Side-chain preferences of a nanobody against glucose 1-dehydrogenase

A lone arginine, set on a loop just after a proline and a glycine, distinguishes this site on glucose 1-dehydrogenase. The site also includes a proline-rich loop, a glycine-rich loop beside an aspartate, and a hydrophobic patch bordered by glutamates. All structures and outcomes below are computed predictions, plausible but untested by experiment.

The target sequence is: MYDFENTVALVTGAGSGIGRATATRFAAEGATVVVADIDTTGGPATVEQIAADDGDATFVEVDTSESDSIAALVEATLDEYGRLDYAVNNAAIGNTPAPLPEIDEDEWARVLDVNQTGVWAGMKHEIPALSDSGGGAIVNVSSKAGLRGSPGRSPYAASKHGVVGLTRTAALETATEGVRVNAVCPTIVETPALASMSEAERTAVVEEVPMERAASPDEVASAVVWLCSDEASFVTGHALPVDGGETQQ

The starting nanobody is: QVQLVESGGGSVQPGESLRLSCQASGRKVFLDIMAWYRQAPGKQRELVARISYLGKTRYGDSAWGRFTISRDNTRNTVYLQMTSLNVEDTAVYYCNGIRFFEGRDFSADFYWGRGTQVTVSS

Numbering is sequential along each chain and follows no antibody scheme. Initially, CDR1 lies against the target's prolines, CDR2 faces its E207 and E208, and CDR3 reaches from its S16 and D37 to M197 and V205. Each trial is compared with the baseline, the best design so far. Swapped residues belong to the binder, and the partners they touch to the target.

The first trial makes the CDR1 swaps K28A and F30P, where K28 grazes target E102 and F30 rests on P99. The variant ranks higher and becomes the baseline. A28 only brushes P99 and P30 has no stable partner, but binder D32 gains a salt bridge to R153, and the backbone of binder F106 a hydrogen bond to T191. The benefit may therefore be indirect, arising as the loops resettle.

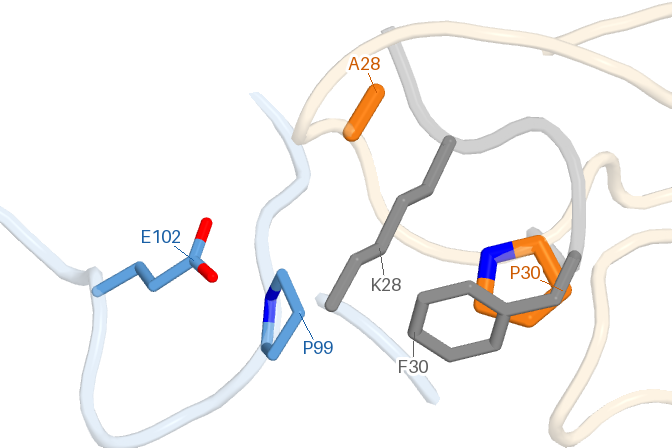
F30P and K28A near target P99 and E102, with old side chains gray, new ones orange and target residues blue. Only one of the repeated predictions is pictured each time, with dashes for its possible hydrogen bonds; the discussion ignores those that don't recur across predictions.

Trial 2 introduces F101L and F106L in CDR3. F101 lies against P97, and F106 against I188 and V205. The modelled interaction gets weaker. L101 loses P97, while L106 keeps only I188, giving up V205 and the T191 bond. Leucine is hydrophobic too, but probably cannot span the surface that a phenyl ring covers.

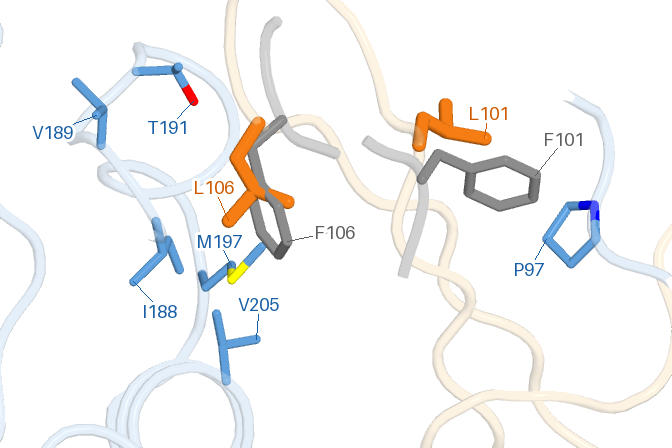
F106L and F101L with target P97, I188, T191 and V205.

In trial 3, D32Y, S52R and T57Y replace the aspartate paired with R153, a serine hydrogen-bonded to E208 and a threonine skimming E207. This design comes out behind in the prediction. R52 forms salt bridges with E207 and E208, yet neither tyrosine finds a partner, and binder F100 loses its backbone bond to R153. Disturbance around that arginine may outweigh the added charge pairs.

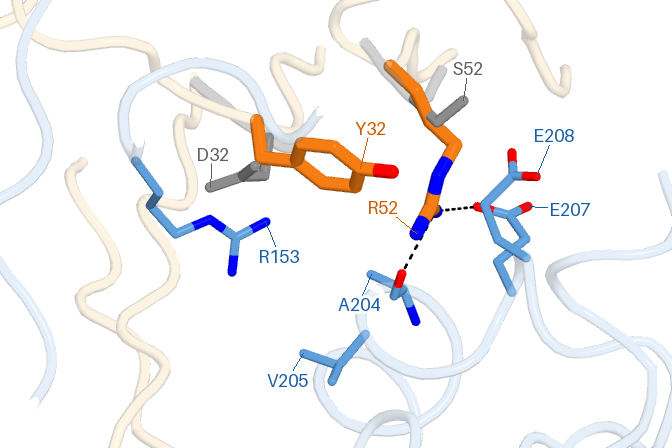
S52R and D32Y beside target R153, A204, E207 and E208.

Trial 4 combines L54K in CDR2 with F100D and D105M in CDR3. L54 has no lasting contact, F100 touches V205 and bonds to R153, and D105 sits against T191. The predicted effect is strongly negative. The nanobody can no longer be placed reliably, so its contacts are unknown. Putting a carboxylate beside nonpolar V205 is a plausible cause, though not an isolated one.

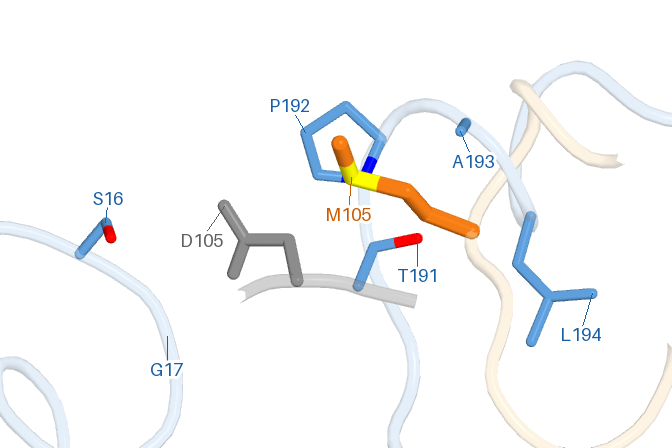
D105M, laid onto the earlier design's pose, near target S16, T191 and L194.

Trial 5 tests D32E, G103Y and F110Y. D32 pairs with R153, while in CDR3 G103 lies lightly against A92, I93, G94 and Y156, and F110 covers M197, E201 and V205. The variant ranks lower. E32 keeps the salt bridge, Y103 meets I93 and Y110 hydrogen-bonds to S196, but the pose shifts and binder R99 and F101 lose their packing on P97. A ring in place of glycine may demand more room than the original pose allows.

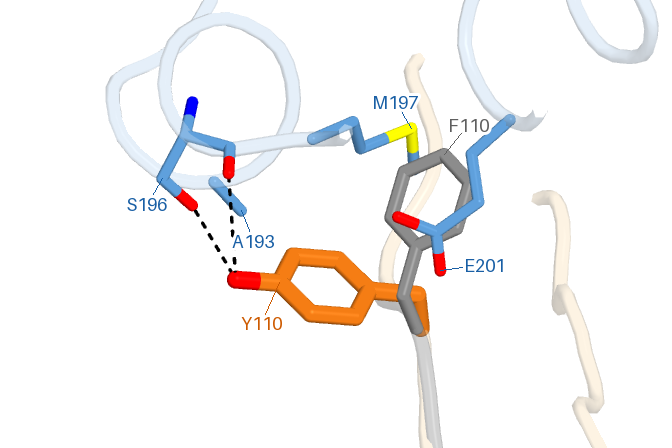
F110Y with target S196, M197 and E201, the old binder laid onto the new pose.

The swaps of trial 6 are R50K, I98R and F110L. R50 in CDR2 lies along T203 and A204 and pairs with E207, I98 in CDR3 grazes A204 and V205, and F110 covers M197, E201 and V205. Together they are predicted to weaken binding greatly. No dependable pose emerges, so contacts cannot explain the result, although adding charge and removing bulk beside a hydrophobic patch could both be costly.

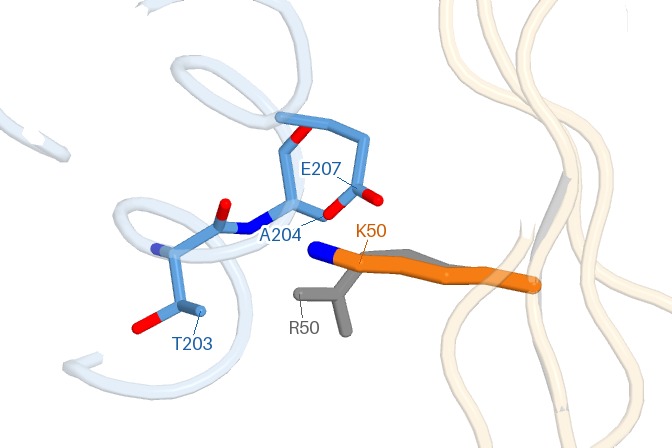
R50K, laid onto the earlier design's pose, with target T203, A204 and E207.

Trial 7 makes P30F, I33V and L54F. Neither P30 nor L54 has a steady partner, and I33 in CDR1 only brushes A204 and E207. The modelled interaction gets stronger, and all three swaps enter the baseline. The restored F30 now contacts P97, A98, P151 and G152, F54 settles on P151, and V33 remains marginal. Aromatic rings stack well on proline, which likely contributes to the gain.

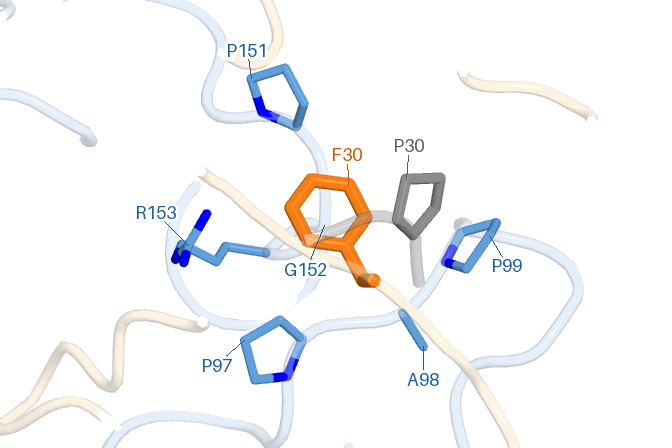
P30F among target P97, A98, P151 and G152, the old binder laid onto the new pose.

Trial 8 alters CDR3 with E102Q, R104Y and F110R. Binder E102 forms salt bridges with K144 and R153, R104 bonds to G13 and S16 and pairs with D37, and F110 rests on M197 and E201. The predicted effect is negative. Q102 makes a backbone bond with G94, Y104 hydrogen-bonds to D37, and R110 pairs with E201. These contacts perhaps fail to repay the simultaneous loss of charge pairing at positions 102 and 104.

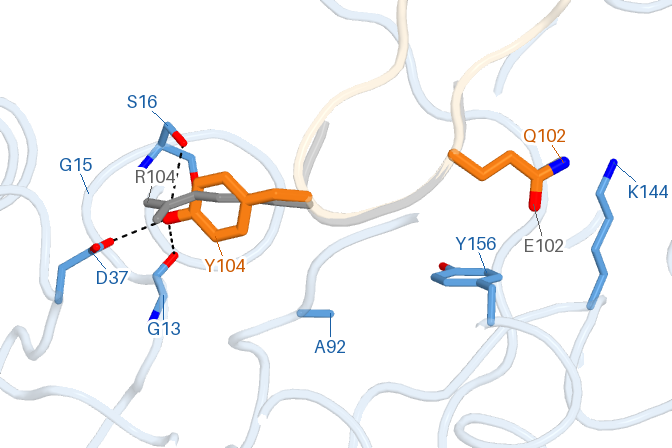
R104Y and E102Q with target G13, S16, D37, K144 and Y156.

In trial 9, V33P, S52L and I98L replace the serine bonded to E208 and two residues that scarcely reach A204. The design ranks below the baseline. L52 leans on E208, L98 meets A204 and V205, and P33 has no stable contact. Meanwhile binder F30 slips from P97, A98 and P151 onto P99, suggesting that the new proline may distort CDR1.

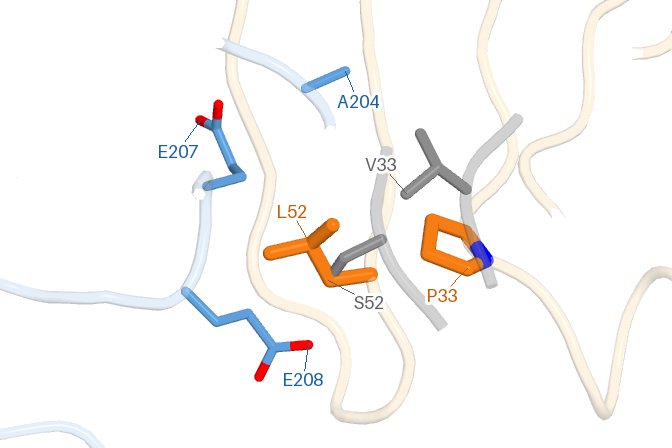
S52L and V33P near target A204, E207 and E208.

Trial 10 brings F30Y, F100W and F110K to rings that lie, respectively, on the proline-bearing loops, on V205, and on M197 and E201. The ranking hardly moves, and the baseline stays. Y30 adds a hydrogen bond to the P151 backbone, W100 preserves the old contacts and K110 pairs with E201, while binder S52 loses its bond to E208 and Y53 leaves P151. Gains and losses apparently cancel.

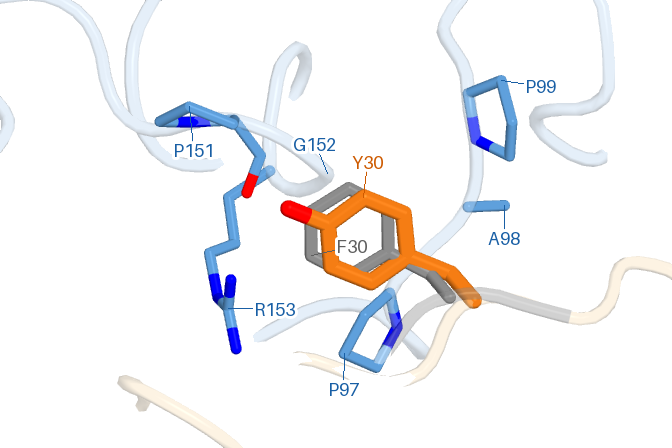
F30Y with target P97, A98, P99, P151 and G152.

Trial 11 applies S52T, F54I and R104E. S52 bonds to E208, F54 rests on P151, and R104 engages G13, S16 and D37. The prediction is essentially level, so the swaps are not kept. T52 and I54 barely reach their partners, and E104 sits near the like charge of D37. A new salt bridge from binder K56 to E208 may compensate, but R104 seems less essential than its contacts imply.

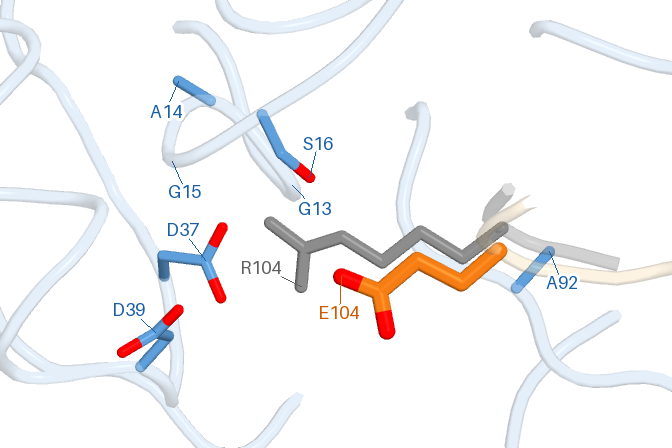
R104E beside target G13, S16, D37 and D39.

Trial 12 comprises F54Y, F106G and F110W. F54 touches P151, F106 lies on I188 and V205, and F110 on M197 and E201. The combination is predicted to weaken binding. Y54 holds P151, but G106 retains only the backbone bond to T191 and W110 only E201. As in trial 2, reduced coverage of the hydrophobic patch is the likely cost.

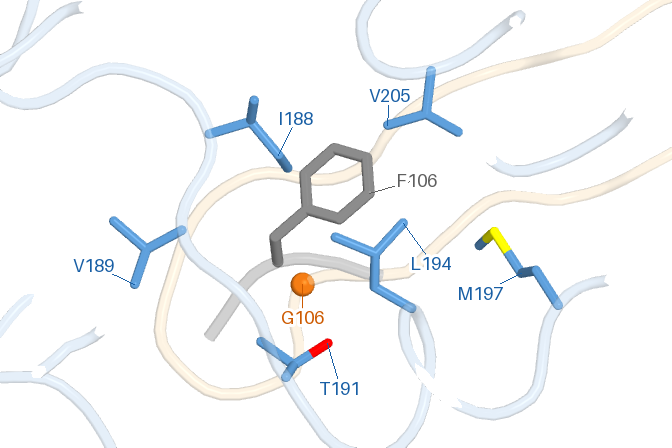
F106G with target I188, T191, M197 and V205.

In trial 13 the swaps are R99K, F101L and E102Y, all in CDR3. R99 touches P97, F101 touches T96 and P97, and binder E102 pairs with K144 and R153. The predicted effect is neutral, leaving the baseline in place. K99 keeps P97, L101 merely grazes it, and Y102 hydrogen-bonds to K144 while lying against R153 and Y156. That packing may substitute for the salt bridges, and the tolerance of F101L here points toward F106L as the liability in trial 2.

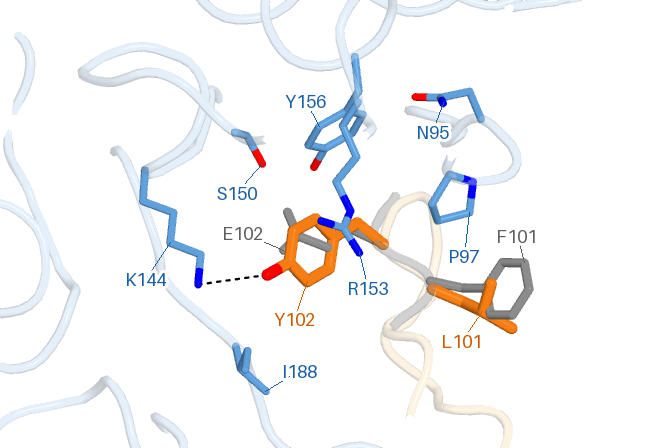
E102Y and F101L with target P97, K144, R153 and Y156.

Trial 14 pairs A28P with D105N. A28 brushes target P97, A98 and E102, and D105 hydrogen-bonds to S16. The variant ranks about even and is set aside. P28 fits against T96 and A98, and N105 preserves the S16 bond, which apparently needs a polar group but no charge.

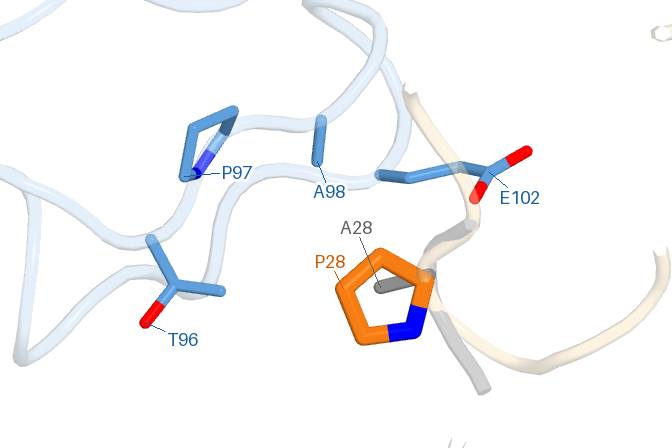
A28P near target T96, P97, A98 and E102.

Trial 15 introduces I98L, R104F and F106E. I98 grazes A204, R104 engages G13, S16 and D37, and F106 covers I188 and V205. The design comes out behind in the prediction. L98 reaches A204 and V205, but F104 finds no steady partner and E106 touches only T191. A carboxylate is probably ill suited to the nonpolar surface that the ring vacates.

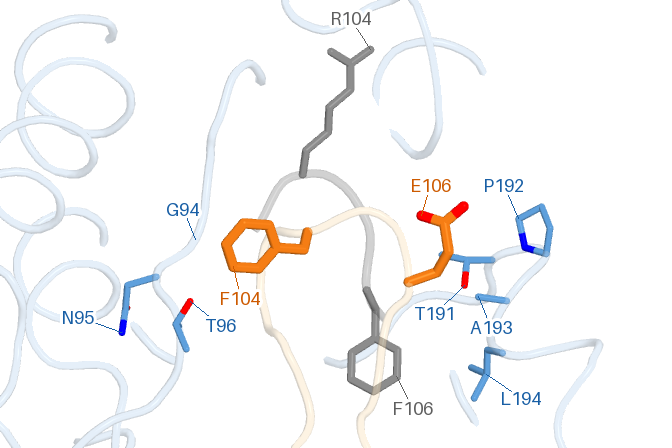
F106E and R104F with target G94, T96, T191 and L194.

Trial 16 makes A28H, F54L and R99K. A28 lightly touches target P97, A98 and E102, F54 rests on P151, and R99 on P97. This variant comes out ahead in the prediction and becomes the baseline. H28 lies against T96, L54 and K99 keep their proline contacts, and binder K56 trades E207 for a salt bridge with E208. The new contacts may help, but similar ones appear without benefit in trials 11 and 14, so the cause remains uncertain.

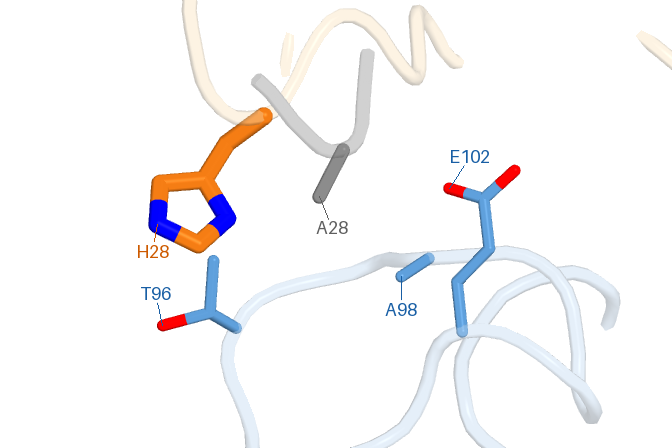
A28H beside target T96, A98 and E102.

Trial 17 tests R50K, Y53R and G103N. R50 touches A204 and pairs with E207, Y53 in CDR2 rests on P151, and G103 skims A92, I93, G94 and Y156. The modelled interaction gets much weaker. Yet K50 still pairs with E207, though it leaves A204, while R53 holds P151 and N103 bonds to the G94 backbone. These contacts do not account for so large a fall.

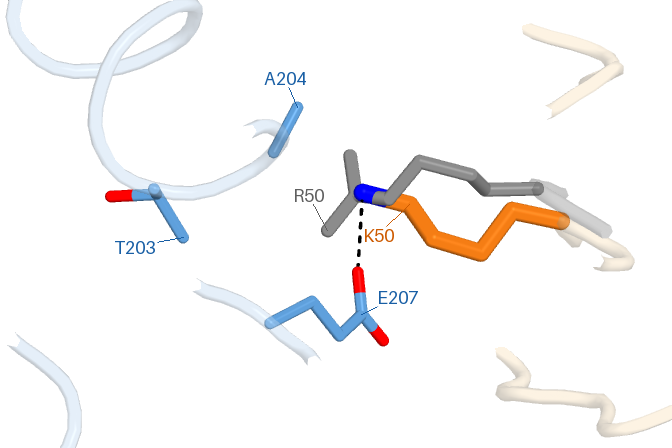
R50K with target T203, A204 and E207.

The best design overall is that of trial 16, which ranks far above the start and has a confidently predicted interface. Because positions 30 and 54 return to their original residues, its net swaps are K28H, I33V and R99K.

Its sequence is: QVQLVESGGGSVQPGESLRLSCQASGRHVFLDVMAWYRQAPGKQRELVARISYLGKTRYGDSAWGRFTISRDNTRNTVYLQMTSLNVEDTAVYYCNGIKFFEGRDFSADFYWGRGTQVTVSS

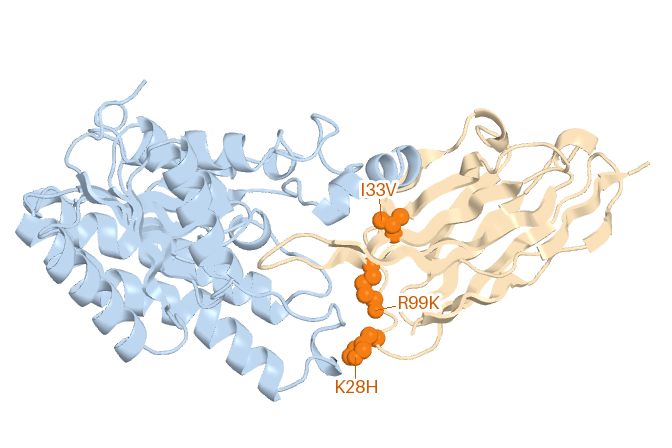
The whole final complex, with the target pale blue, the binder pale orange and side chains that differ from the start as orange spheres.

The predictions favor a binder that covers this target's nonpolar surfaces and meets the charges at their edges, although no trial isolates a single swap. Binder F106 on I188 and V205 is the clearest case, supported by an aromatic residue at 100 and by F110 on M197. The target's prolines suit an aromatic ring at binder position 30, with Y53, L54, K99 and F101 alongside. For charge pairing, the preferred binder residues are D32 opposite R153, and R50, K56 and R58 opposite E207 and E208. Binder positions 102, 104 and 105 accept some substitutions despite their polar contacts. The predictions argue against shrinking or charging F106, an acid at 100, lysine at 50, proline at 33, bulky residues at 52, and replacing D32, I98 or G103.